Designing a nanobody against phenol hydroxylase P2 protein

The target is the bacterial phenol hydroxylase P2 protein: MADVSKVFLALQAVEESKAVVAAIEKDNPATVIEYDAAMVKITTPGRLTIHAQTVSDLIGREWDTQELQIILITLSGNVDEDYDHFTLFWD

The starting nanobody, numbered sequentially along its chain: QVQLQESGGGLVQAGGSLRLSCKASGITVSDYFMTWYRQAPGKERELVALINIGGVTWTVDSVKGRFTISRDNVQNTVYLEMNNLKPEDTAVYYCNAIDEDTFEEYWGQGTQVTVSS

The two are predicted to dock like this:
Amino acid sequence: MADVSKVFLALQAVEESKAVVAAIEKDNPATVIEYDAAMVKITTPGRLTIHAQTVSDLIGREWDTQELQIILITLSGNVDEDYDHFTLFWD
Amino acid sequence: QVQLQESGGGLVQAGGSLRLSCKASGITVSDYFMTWYRQAPGKERELVALINIGGVTWTVDSVKGRFTISRDNVQNTVYLEMNNLKPEDTAVYYCNAIDEDTFEEYWGQGTQVTVSS
């Protein structure tokens, strides 16, 4: 998908990704989630932001965006990242 | 039908450099999400770097500033330029391709990188 009006994130379909997916849905209401056998495909118009605080609240411990590396498969868009947020966007 | 062939691995001293190549056939690398992974002995395979269809790159924190992923669409090849190598970078490095539309995933056979102290 080379559509620059949307950003894309693929995560491993594992237990560790469930809270991250839930946080994405909560904080990005236009998100479309599609499950495949081994991955979760996440497509969002405009931009997608993962807020570390939302994930932390869901799992009951401190989670920072460096932990995304454990479950990340691939992405599209430019990346703006810090310890408390991970944002995909196009200009 | 799809084949990914890694090359460029080897033995290098700490602080050295290597450039890995992933030559693709049966796919066009610019139409796929291309990723490098590595697996050290006794450890799980881990993501290292990716390049998306728009040409934007991303690397994990442990190699940020040292490793660079790039793509040559004429040669249909993805590269991983590795600088300032550390013993911790010792692993088998795998090239991965994912179809954006179908999410079919393809892996290379891997190339060994060994960094001596």

Every structure and binding change here is a computational prediction, not an experimental observation.

Problem: Binder residue N52, in CDR2, rests against target S76. How does N52Q alter predicted recognition?

Solution: Recognition improves, and this becomes the baseline. Q52 adds contact with target L75 and hydrogen bonds to the backbone of target G77, probably because its amide reaches farther. That seems to outweigh lost contacts at binder V56 and D61.

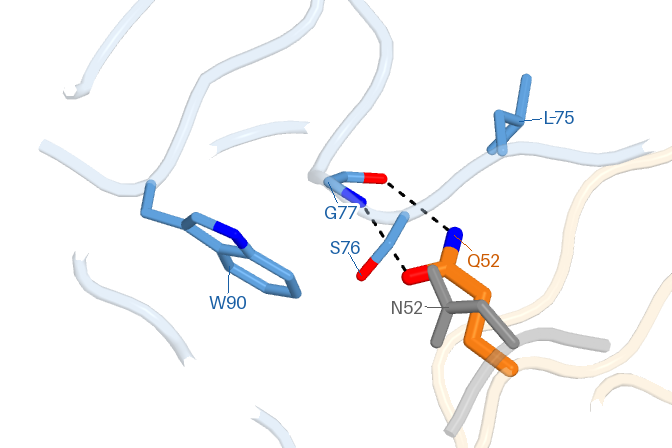
N52Q near target L75, S76 and G77, with the old side chain gray, the new one orange and target residues blue. Only one of the repeated predictions is pictured each time, with dashes for its possible hydrogen bonds; the text goes by what most predictions agree on, which may be fewer bonds.

Problem: Binder V56, also in CDR2, now only grazes target G77, N78 and W90. Is predicted binding weaker or stronger with V56L?

Solution: Stronger, so L56 joins Q52 in the baseline. Leucine packs against target N78 and W90, its extra carbon apparently closing a gap.

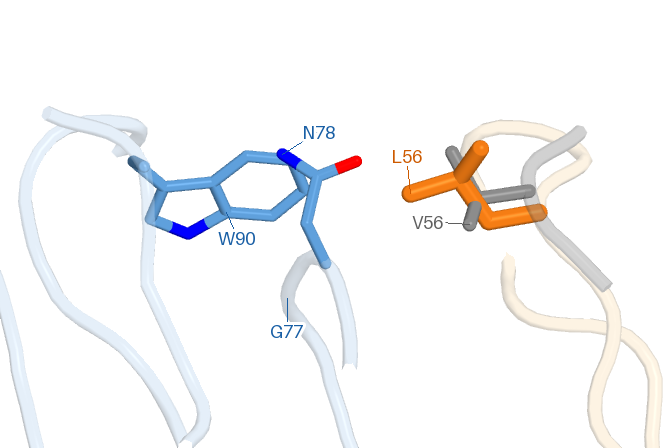
V56L beside target G77, N78 and W90.

Problem: Binder Q52 bonds to target G77, while CDR2's W58 lies against target L72, V79, E81 and F86 and hydrogen bonds to E81. Is Q52N/W58Y neutral for predicted binding?

Solution: No, it's highly detrimental, leaving no reliable binding pose. Both side chains shrink, plausibly costing hydrogen bonds and packing, but their effects can't be separated.

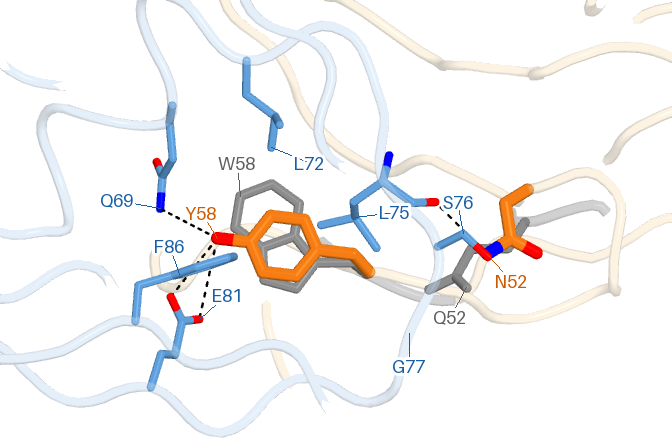
Q52N/W58Y with target L72, G77, E81 and F86.

Problem: Binder Q52 touches target L75 and S76 as well as bonding to G77. What's the call on Q52D: keep, cut or indifferent?

Solution: Cut; predicted binding worsens sharply, and the model can't place the binder confidently. Aspartate is shorter, charged and lacks an amide donor, so it probably can't reproduce the backbone bond.

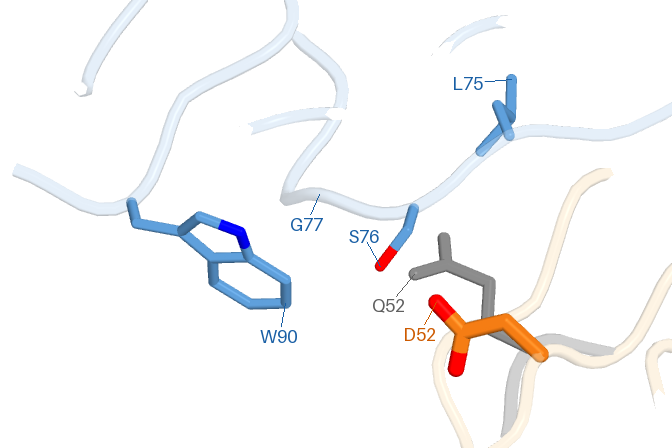
Q52D overlaid on the baseline pose, near target L75, S76 and G77.

Problem: In CDR1, binder F33 packs against target F8 and T74, and binder T35 brushes target I73. Is F33R/T35V a predicted improvement over the baseline?

Solution: No, it's a big step backward, with no dependable pose. A charged arginine may suit target F8 poorly, though the loss of T35's hydroxyl could also matter.

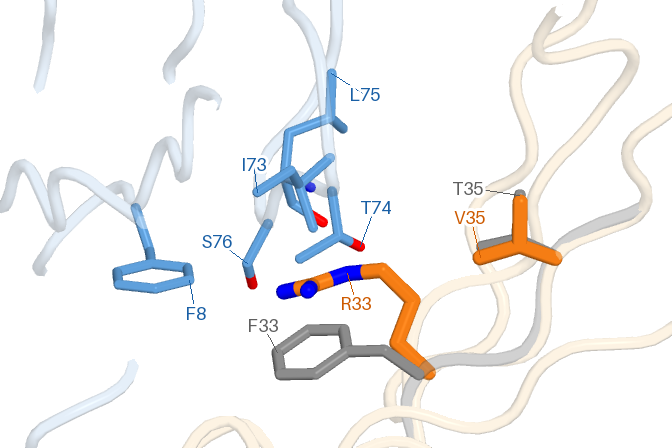
F33R/T35V overlaid on the baseline pose, near target F8, I73 and T74.

Problem: Binder L56 sits against target N78 and W90. How does L56E alter modelled recognition?

Solution: Recognition worsens greatly, and the pose becomes uncertain. Glutamate likely pays a price for shedding water beside the target's tryptophan, where leucine offers a nonpolar surface.

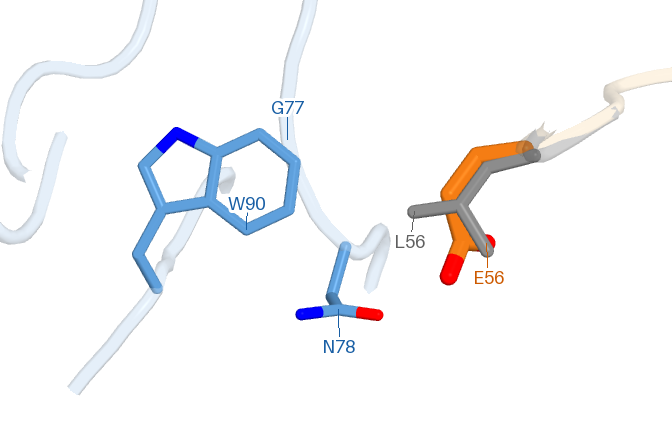
L56E overlaid on the baseline pose, beside target N78 and W90.

Problem: Binder L50, in CDR2, contacts target T74 and L75. Should we expect weaker or stronger binding with L50V?

Solution: Weaker. Valine loses target L75 and only skims T74, suggesting it is too short. New contacts from binder W58 to target L75 and binder I98 to target T74 don't make up the difference.

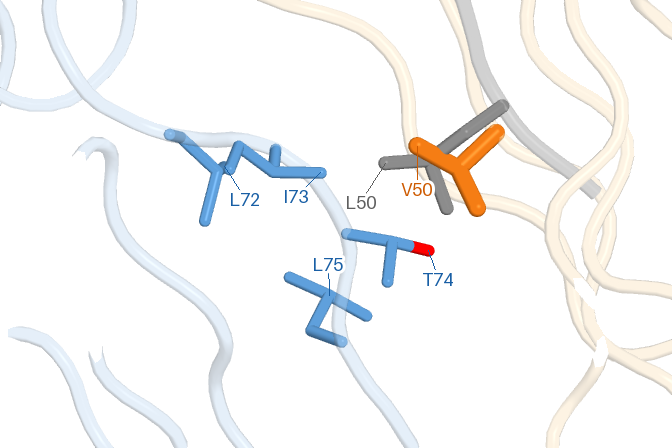
L50V near target T74 and L75.

Problem: Binder F33 presents its ring to target F8 and T74. Is F33L neutral as far as predicted binding goes?

Solution: No, it's very detrimental, and no convincing complex emerges. Leucine is still hydrophobic, so the site seems to need the size or flat face of an aromatic ring.

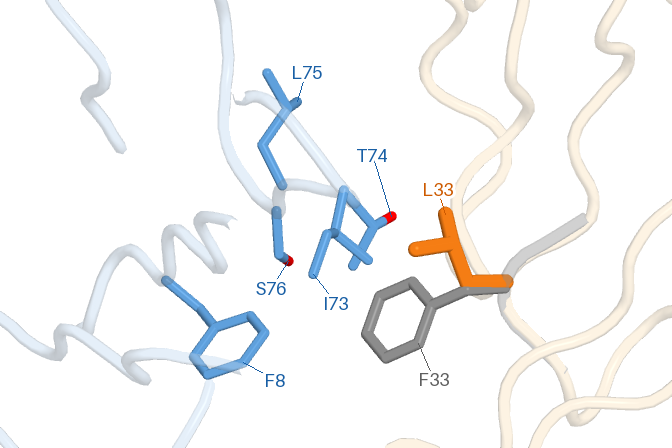
F33L overlaid on the baseline pose, near target F8 and T74.

Problem: Binder F33 meets target F8 and T74, and binder W58 spans target L72, V79, E81 and F86. Keep, cut or indifferent on F33M/W58K?

Solution: Cut; computed binding falls steeply, with no trustworthy pose. Lysine could in principle pair with target E81, but two packed rings give way to flexible chains, and either loss might be responsible.

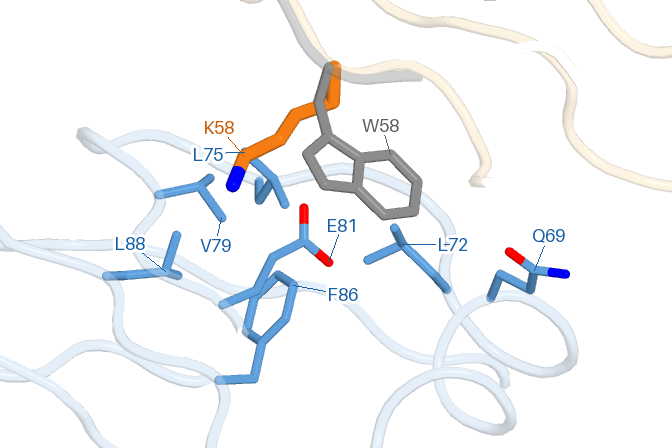
W58K overlaid on the baseline pose, among target L72, V79, E81 and F86.

Problem: Binder F33 covers target F8 and T74, while binder Q52 lies along target L75 to G77. Does F33H/Q52H improve on the baseline in the model?

Solution: No, it's a long way behind, and the binder's placement is unsure. Histidine is smaller and more polar than phenylalanine, and lacks glutamine's flexibility. Either mismatch could explain this.

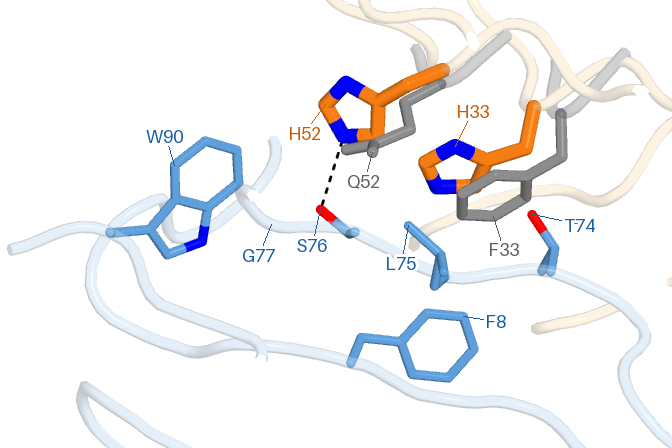
F33H/Q52H with target F8, T74, S76 and G77.

Problem: Binder L50 leans on target T74 and L75. What does L50E do to predicted recognition?

Solution: Recognition becomes much worse, without a credible pose. The substitution probably buries a negative charge against the target's leucine.

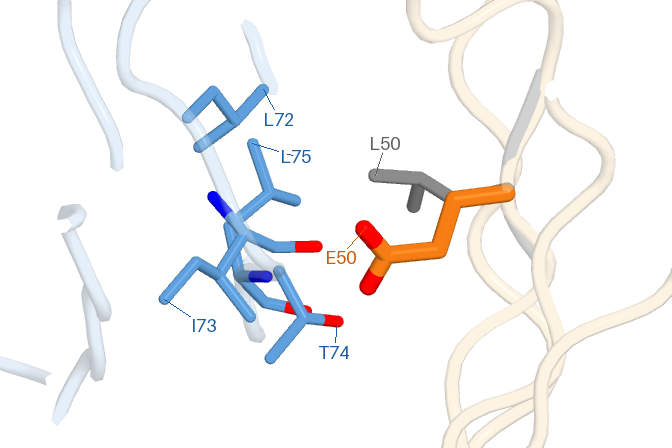
L50E overlaid on the baseline pose, near target T74 and L75.

Problem: Binder F33 packs against target F8 and T74. Is modelled binding weaker or stronger with F33Y?

Solution: Neither; it's about the same, and the baseline keeps F33. Tyrosine touches the same two target residues, supporting the idea that the ring matters while the hydroxyl adds little.

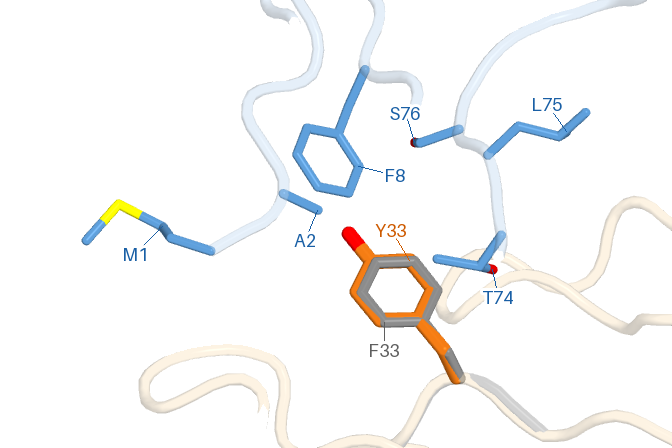
F33Y beside target F8 and T74.

Problem: Binder F103, in CDR3, nestles against target F8, M39 and K41. Is F103L predicted to be neutral?

Solution: No, it's severely detrimental, and the model settles on no confident arrangement. Leucine presumably can't cover all three neighbours as the broader ring does.

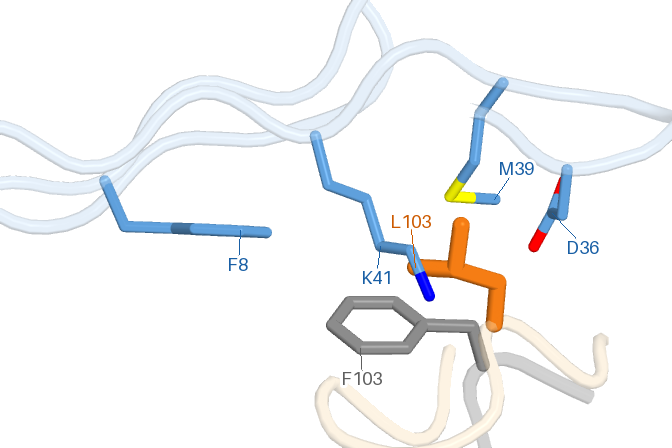
F103L overlaid on the baseline pose, near target F8, M39 and K41.

Problem: Neither binder G54 in CDR2 nor E105 in CDR3 touches the target consistently. What's the call on G54A/E105Q?

Solution: Keep; predicted binding improves, and both enter the baseline. A54 lightly touches target W90, and Q105 grazes target M39. Elsewhere, binder W58 regains target Q69, and binder D61 hydrogen bonds to target Q66 and Q69. The faint direct contacts explain little. A stiffer loop or less negative charge near this acidic target might help, but neither substitution is tested alone.

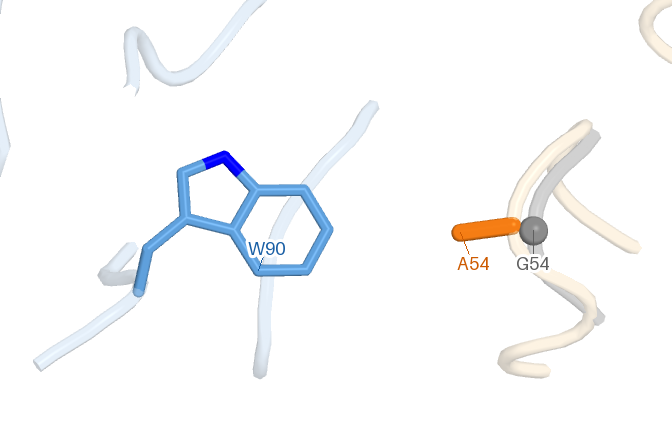
G54A beside target W90.

Problem: Binder L50 now rests on target L75, and binder F103 on target F8, M39 and K41. Is L50M/F103Y a predicted improvement?

Solution: No, it's a major setback, with no well-defined pose. Methionine may fit less snugly, or tyrosine's hydroxyl may lack room. The pairing leaves the cause open.

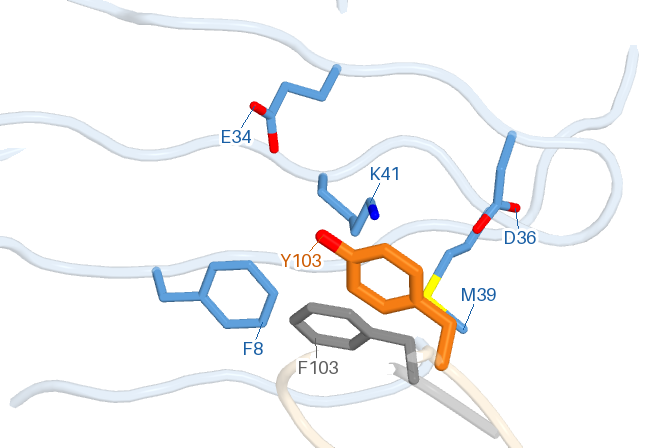
F103Y overlaid on the baseline pose, near target F8, M39 and K41.

Problem: Binder L56 packs against target N78 and W90. How does L56F change predicted recognition?

Solution: Recognition worsens considerably. F56 keeps target W90 but loses N78. Binder I53 picks up target A2, while binder W58 and D61 lose contacts with target Q69. The bulkier ring seems to shift the binder out of its fit.

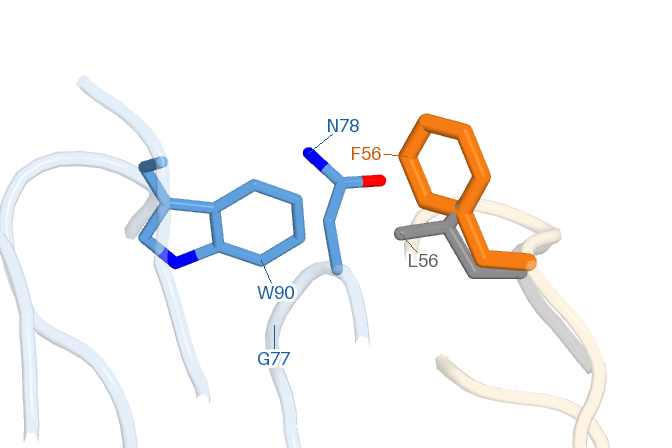
L56F beside target N78 and W90.

The best design carries N52Q/G54A/V56L/E105Q. It has a confidently modelled interface and is predicted to bind far better than the start: QVQLQESGGGLVQAGGSLRLSCKASGITVSDYFMTWYRQAPGKERELVALIQIAGLTWTVDSVKGRFTISRDNVQNTVYLEMNNLKPEDTAVYYCNAIDEDTFEQYWGQGTQVTVSS

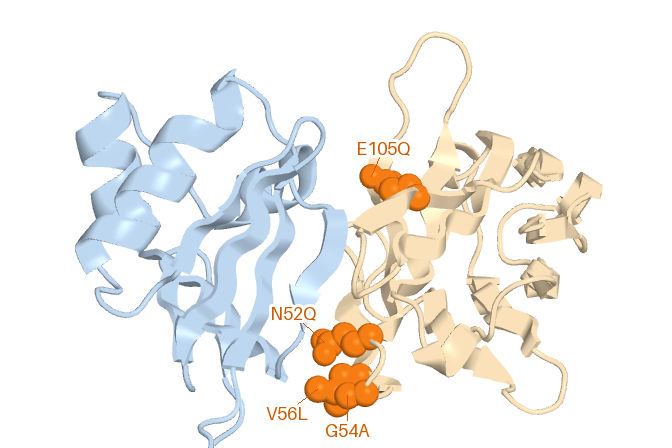
The final complex, with the target pale blue, the binder pale orange and the changed side chains as orange spheres.

So what does this target want? The predictions favor aromatic rings around target F8: phenylalanine or tyrosine at binder position 33 and phenylalanine at 103. Leucine substitutes poorly at both. Leucine is, however, the best residue tried at binder 50, against target L75, and at 56, against target N78 and W90. Size seems to matter, since valine falls short at both and phenylalanine appears too bulky at 56. At binder 52, the model prefers glutamine, which reaches the backbone of target G77.

Binder W58 looks worth preserving for its broad packing and hydrogen bond to target E81, although it is only ever replaced alongside another residue. A54 and Q105 are favored as a pair. The framework contributes untested contacts too: binder L47 meets target L72, binder V60 and D61 engage the target's Q66–Q69 helix, and binder K64 forms a salt bridge with target E81.

Above all, the predictions argue against acidic side chains at binder positions 50, 52 and 56, and against giving up the rings that carry the interface.